Scientist: The target is uracil-DNA glycosylase from Desulfobulbales, possibly just one domain of it.

Target sequence: MNRNESLKICLRCKFFRLKSVDGGVCRNEKDSSGNYPPKVNTDQCSFWEDCGQNYFIRQGWIKSQAKEGNDPEK

Starting minibinder: SKPPKKKFSELTEEEQEEYTPEEMMDLVEDIMDRAEAKEGKLSSDEVKDFLILVRRLRAQGFLDAEAALHLYNAVKNVLN

In silico complex, binder last:
């Protein structure tokens, strides 16, 4: 049984926080500079945990931003 | 960093306006994470914060009706 749609990616991760349509930061642990490491939506990590309903919130946000083309000035 | 000590509903309107939609979404996700971790035990203040944040995000066009519905369904276990 193949589940390509259910990959354990950062976009679906409990510790992820979306910052743009393409990526965000992982809040699991700060890096050596004291910052949350940046991640792309499709990145994976060993500490992945399902973000549950927050996934739908992130998708809604991405759709809203994509409609505006990342250029609200226009 | 995002200190959880000050509740969003306790901010003045001027202070609330200083939050970006990104920051407000981060707060909503924090509330949702606490709800799931507590198996639906959100305080009345957390519910109040959630409702204000969702309202502002909807008014600013950063949450469509489908996303808002998912949020409300996810929180309904804690609104009762």
């Amino acid at each position: 049984m193949n589940r390509n749609e259910s990959l354990k990616i950062c976009l679906r991760c409990k510790f992820f926080r979306l910052k743009s349509v393409d990526g965000g930061v992982c809040r699991n642990e700060k890096d050596s500079s004291g910052n949350y490491p940046p991640k792309v939506n499709t990145d994976q990590c060993s500490f992945w945990e399902d973000c549950g309903q927050n996934y739908f919130i992130r998708q809604g946000w991405i759709k809203s931003q994509a409609k505006e083309g990342n250029d609200p000035e226009k | 960093s995002k200190p959880p000590k000050k509740k969003f509903s306790e901010l003045t309107e001027e202070e609330q306006e200083e939050y970006t939609p990104e920051e407000m979404m981060d707060l909503v996700e924090d509330i949702m994470d606490r709800a799931e971790a507590k198996e639906g035990k959100l305080s009345s203040d957390e519910v109040k914060d959630f409702l204000i944040l969702v309202r502002r995000l909807r008014a600013q066009g950063f949450l469509d009706a489908e996303a808002a519905l998912h949020l409300y369904n996810a929180v309904k276990n804690v609104l009762n």

Every structure and binding outcome here is a computed prediction, not a measurement.

The first mutant is D33M, D64L and E66P. The binder's Asp33 pairs with target Arg17 and hydrogen-bonds to Asn54, its Asp64 grazes target Lys63 and Ser64, and its Glu66 pairs with Lys63. What happens?

Colleague: It comes out far behind the starting design, with no reliable predicted pose. Lost charge pairs could be responsible, as could a proline in a helix.

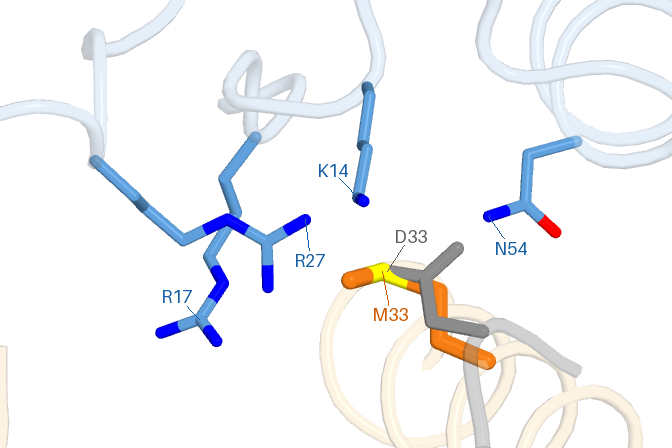
D33M near target Arg17 and Asn54, with the old side chain gray, the new one orange and target residues blue. The close-ups each come from a single predicted structure, whose polar contacts are dashed; only those that persist from model to model count as bonds in the text.

Scientist: What about E36Q, F62S and A74F? Binder Glu36 brushes target Gln53, Phe62 lies against target Trp61 and Gln65, and Ala74 rests on target Gln53.

Colleague: This mutant comes out ahead in the prediction and becomes the best design so far. Gln36 hydrogen-bonds to the target's Gln53 backbone and Asn54, Ser62 bonds through its backbone to target Ser64, and Phe74 covers Gln53. Binder Met32 also settles against target Gln53 and Ile57. A closer fit around Gln53 may help, but no edit can be credited alone.

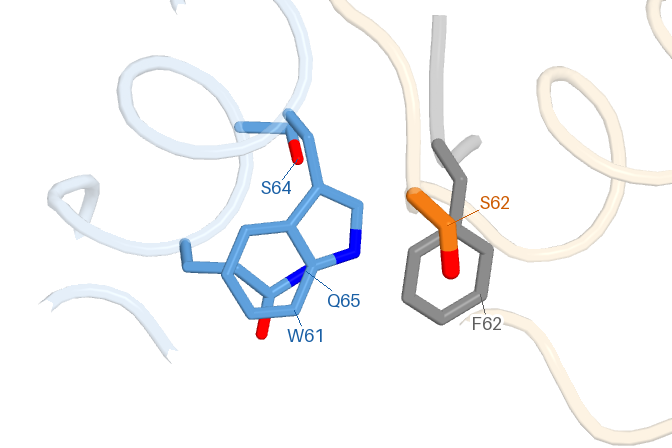
F62S with target Trp61, Ser64 and Gln65.

Scientist: Next are M25W, E29D and L63I. Binder Met25 touches target Ile57 and Trp61, and Leu63 touches target Gly60. Binder Glu29 pairs with target Arg17 and Arg58, hydrogen-bonds to Asn54 and leans on Ile57.

Colleague: The prediction puts it far behind, without a trustworthy placement. Tryptophan may crowd the hydrophobic patch, while aspartate may be too short to span both arginines.

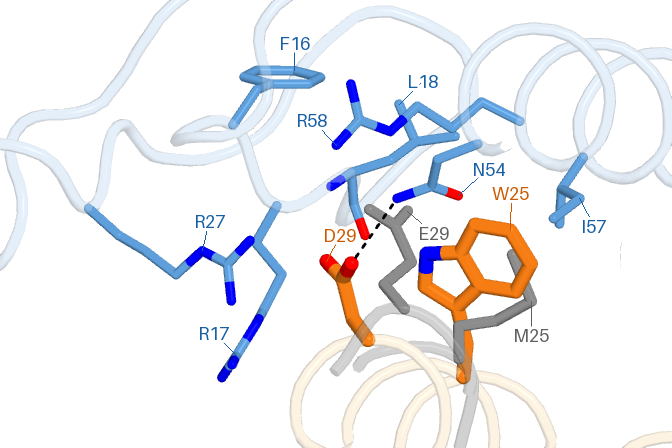
E29D and M25W with target Arg17, Asn54, Ile57 and Arg58.

Scientist: And E22F alone? The binder's Glu22 lies against target Lys19.

Colleague: It comes out ahead, and Phe22 is carried forward. The ring contacts target Leu18 and Trp61 as well as Lys19. It probably buries more nonpolar surface than glutamate can, including the lysine's hydrocarbon stem.

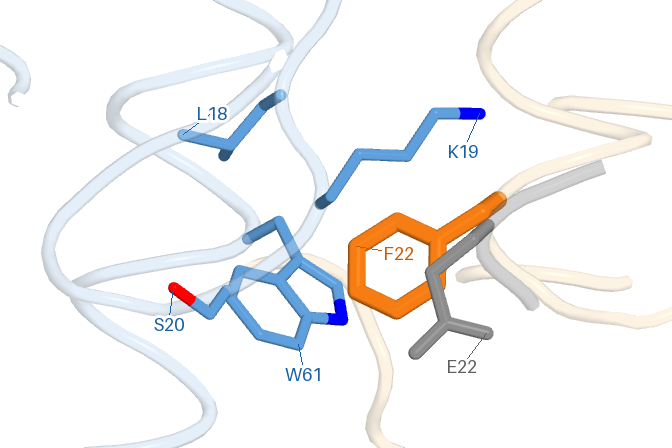
E22F with target Leu18, Lys19 and Trp61.

Scientist: Consider D33S, Q36Y, D64E and A67D. Binder Asp33 holds target Arg17 and Asn54, and Gln36 bonds to target Gln53 and Asn54. Binder Asp64 meets target Gly60 and Lys63, while Ala67 skims target Phe56 and Gly60.

Colleague: That mutant falls behind the best design so far. Glu64 and Asp67 gain salt bridges to target Lys67 and Lys63, respectively. However, Ser33 keeps only the Asn54 bond, and Tyr36 loses the glutamine's hydrogen bonds. Those losses may outweigh the new charge pairs.

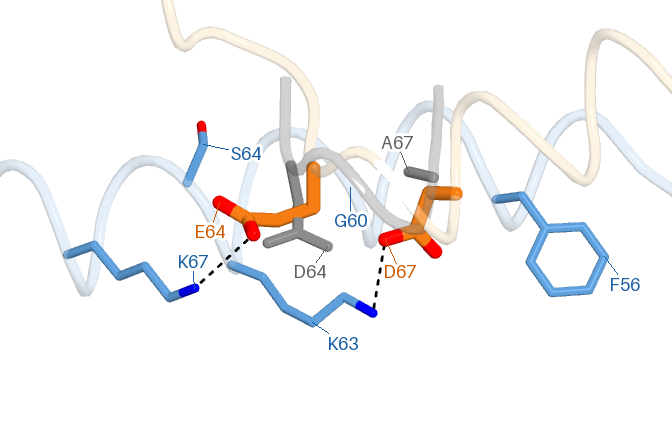
D64E and A67D with target Phe56, Gly60, Lys63 and Lys67.

Scientist: How does E66K fare? Binder Glu66 now only grazes target Lys63.

Colleague: It comes out level in the prediction and is not kept. Lys66 has no lasting target contact, suggesting that this position is peripheral enough to tolerate a charge reversal.

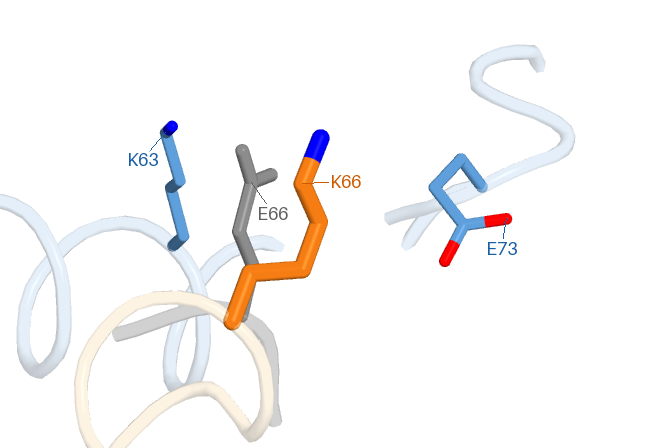
E66K with target Lys63 and Glu73.

Scientist: What does E29D do by itself? Binder Glu29 reaches target Arg17, Arg58, Asn54 and Ile57.

Colleague: It lands behind. Asp29 still pairs with Arg17 and hydrogen-bonds to Asn54, but loses Arg58 and the snug contact with Ile57. Since the charge is unchanged, glutamate's extra carbon probably supplies needed reach.

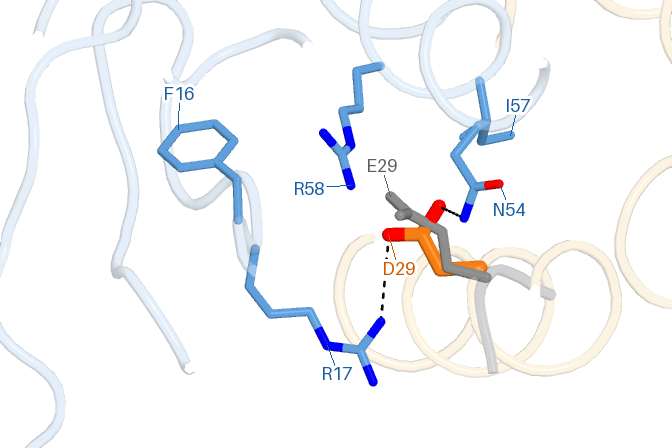
E29D with target Arg17, Asn54, Ile57 and Arg58.

Scientist: Now D30T, G61Y and D64Q. Binder Asp30 pairs with target Arg17, Gly61 bonds through its backbone to target Ser64, and Asp64 shares a backbone hydrogen bond with target Gly60.

Colleague: The prediction places this mutant behind. Tyr61 meets target Trp61, and Gln64 lies along target Gly60, Lys63 and Ser64, but both backbone bonds disappear and Thr30 only brushes Arg17. The added surface contact apparently fails to replace those polar links.

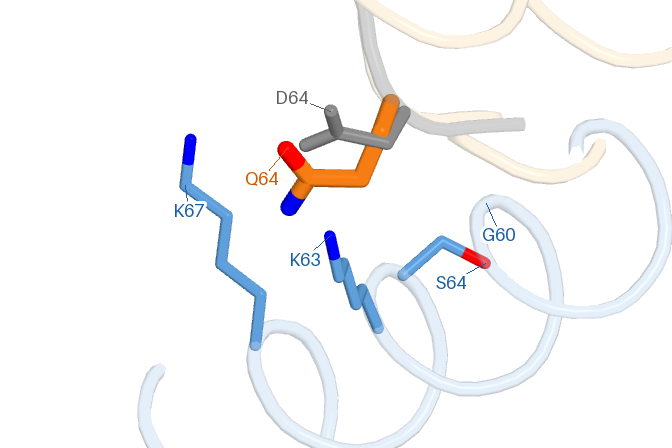
D64Q with target Gly60, Lys63 and Ser64.

Scientist: Take E29G, D64S, H70F and F74Y. Binder Glu29 spans target Arg17 and Arg58, and Asp64 bonds to target Gly60. Binder His70 and Phe74 rest on target Phe56 and Gln53, respectively.

Colleague: It trails by a wide margin. Gly29 loses both salt bridges, Ser64 loses the backbone bond, and Tyr74 has no stable contact, although Phe70 still meets Phe56. Removing the glutamate is a likely contributor, and glycine may also loosen the helix.

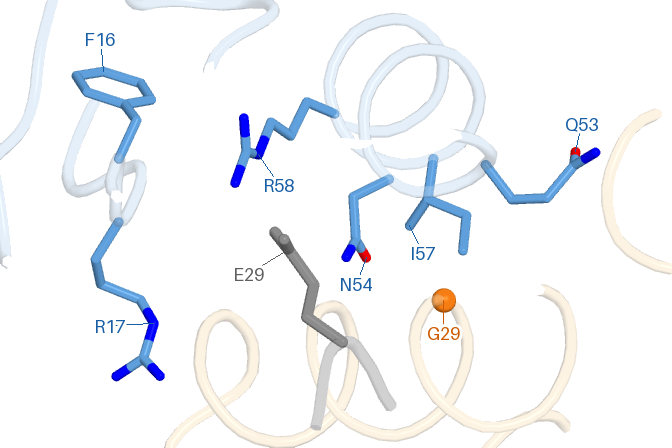
E29G with target Arg17, Asn54, Ile57 and Arg58.

Scientist: And L57A? The binder's Leu57, in its third helix, only just reaches the target's Ile57.

Colleague: It comes out behind. Ala57 loses that touch, and binder Asp64 no longer presses against target Gly60. Such small changes explain little; perhaps the leucine supports the binder's own fold.

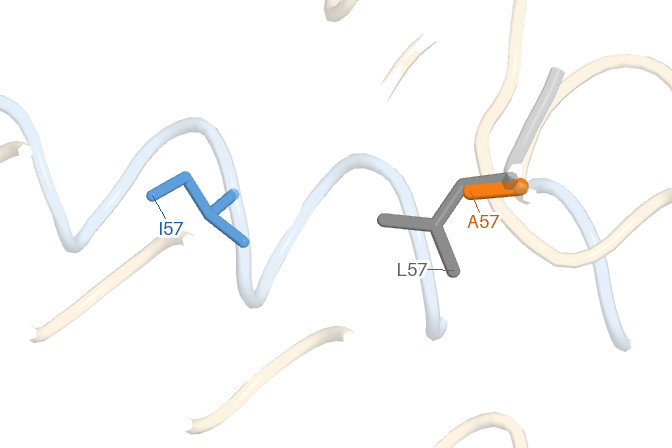
L57A with target Ile57.

Scientist: What of D26T, E29K, D30Y and H70I? Binder Asp26, Glu29 and Asp30 all pair with target Arg17. Asp26 also reaches target Lys19, Glu29 reaches target Arg58, and His70 touches target Phe56.

Colleague: Far behind, and the prediction cannot place it convincingly. Stripping acids from the second helix and adding lysine probably spoils its match to this positively charged surface.

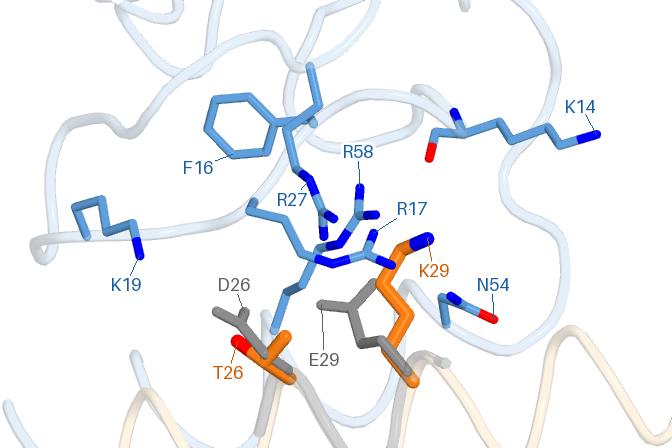
E29K and D26T, laid onto the earlier design's pose, with target Arg17, Lys19 and Arg58.

Scientist: Then E29R alone, replacing the binder glutamate between target Arg17 and Arg58?

Colleague: This single edit drops the design far behind and leaves its pose uncertain. Arginine has length, but its positive charge would be expected to repel both target arginines. Together with the aspartate result, this suggests the site needs both negative charge and reach.

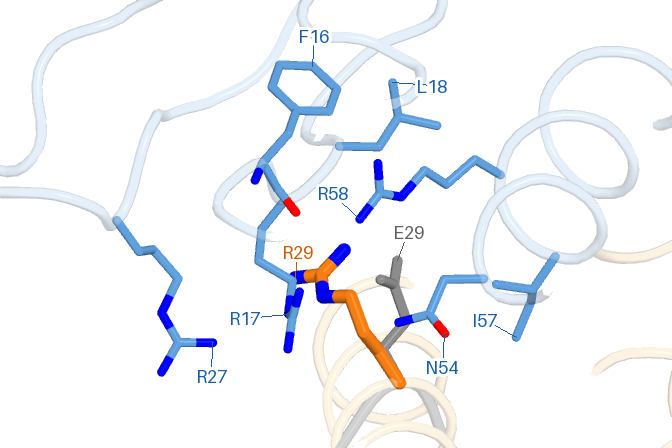
E29R, laid onto the earlier design's pose, with target Arg17, Asn54 and Arg58.

Scientist: Next come F22D, D30V and D33Q. Binder Phe22 touches target Leu18, Lys19 and Trp61. Binder Asp30 and Asp33 pair with target Arg17, and Asp33 also bonds to Asn54.

Colleague: It comes out behind in the prediction. Asp22 pairs with Arg17 and Lys19 but gives up Leu18 and Trp61. Val30 loses contact, Gln33 turns to target Lys14, and binder Glu29 loses Arg17. The new salt bridges seem a poor trade for the ring and the original acid cluster.

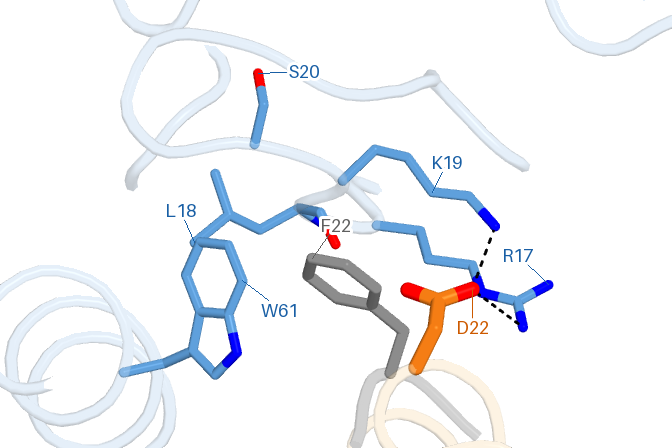
F22D with target Arg17, Leu18, Lys19 and Trp61.

Scientist: How about E29Y, Q36G, E66Y and H70Y? Binder Glu29 holds both target arginines, and Gln36 bonds to target Gln53 and Asn54. Binder Glu66 grazes target Lys63, and His70 meets target Phe56.

Colleague: The mutant falls far behind, with no dependable pose. Tyrosine cannot supply Glu29's charge, and glycine removes Gln36's amide. Either might matter, though the edits cannot be separated.

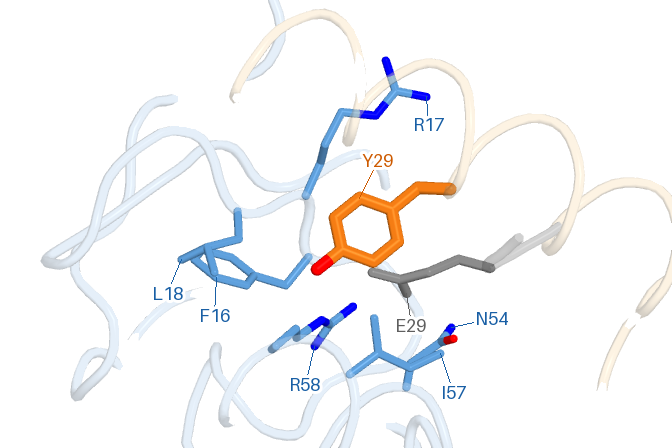
E29Y with target Arg17, Asn54, Ile57 and Arg58.

Scientist: Consider K5G, V28L, E46D and G61D. Binder Lys5 and Glu46 have no lasting target contacts. Binder Val28 touches target Ile57, and Gly61 bonds through its backbone to target Ser64.

Colleague: The prediction puts it ahead, making it the best design so far, with all these edits kept. Leu28 still touches Ile57, Asp61 retains the backbone bond, and Gly5 and Asp46 stay clear of the target. Binder Asp64 gains a salt bridge to target Lys63, while binder Asp33 loses its bridge to target Arg17. Leucine may fill the space better, but the contacts do not clearly explain the gain.

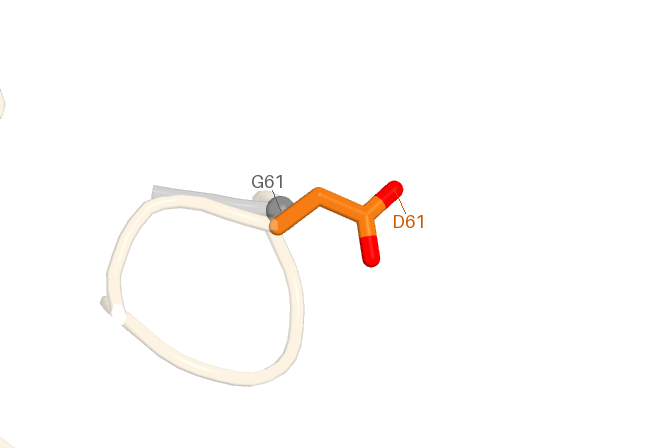
G61D, with no target residue close enough to be drawn.

Scientist: And D33A? Binder Asp33 now just hydrogen-bonds to target Asn54.

Colleague: The prediction is essentially unchanged, so Asp33 stays. Ala33 only skims Asn54, while binder Glu29 gains a backbone bond to that residue. This may compensate, making the aspartate dispensable here.

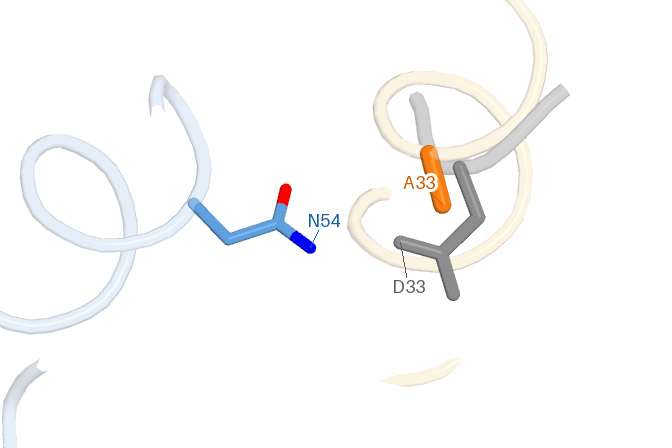
D33A with target Asn54.

Scientist: What about P21K, D26R, A67S and L71F? Binder Pro21 brushes target Trp61, and Asp26 pairs with target Arg17. Binder Ala67 skims target Phe56 and Gly60, and Leu71 rests on target Ile57.

Colleague: It comes out far behind. Lys21 lies against Trp61, Ser67 changes little, and Phe71 reaches both Phe56 and Ile57. But Arg26 puts positive charge beside Arg17, and binder Met25 loses target Ile57. Repulsion and crowding are both plausible causes.

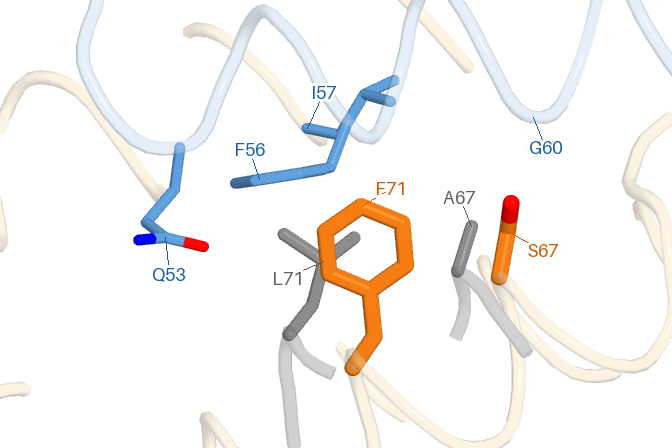
L71F and A67S with target Phe56, Ile57 and Gly60.

Scientist: Which design is best overall?

Colleague: The one carrying K5G, E22F, V28L, E36Q, E46D, G61D, F62S and A74F. It comes out far ahead of the start in the prediction, with a confidently modelled interface.

Final sequence: SKPPGKKFSELTEEEQEEYTPFEMMDLLEDIMDRAQAKEGKLSSDDVKDFLILVRRLRAQDSLDAEAALHLYNFVKNVLN

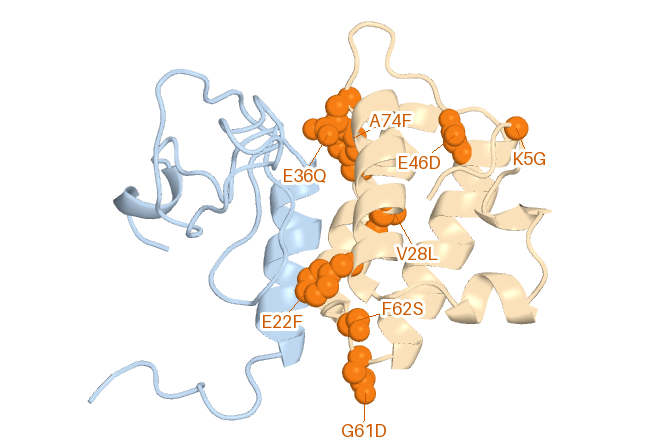
The whole final complex, with the target pale blue, the binder pale orange and side chains that differ from the start as orange spheres.

Scientist: So what does this target want from a binder?

Colleague: The predictions favor an acidic helix facing target Arg17 and Arg58. Binder Glu29 has the clearest support, since it reaches both arginines and even aspartate falls behind. Binder Asp26 and Asp30 join it at Arg17, though their evidence comes from combined edits.

Beside those acids, the predictions favor nonpolar side chains: binder Phe22 against target Leu18, Lys19 and Trp61, and binder Met25, Leu28 and Leu71 around target Ile57. Binder Leu57 is worth keeping despite its slight contact.

In the final model, binder Met32, Gln36, His70 and Phe74 surround target Gln53, with Gln36 and His70 supplying hydrogen bonds. Binder Asp61 and Asp64 make backbone bonds to target Ser64 and Gly60, respectively. Binder positions 33 and 66 look more forgiving.

The predictions argue against positive charge facing the target's arginines, against shortening Glu29, and against trading established contacts for new salt bridges elsewhere.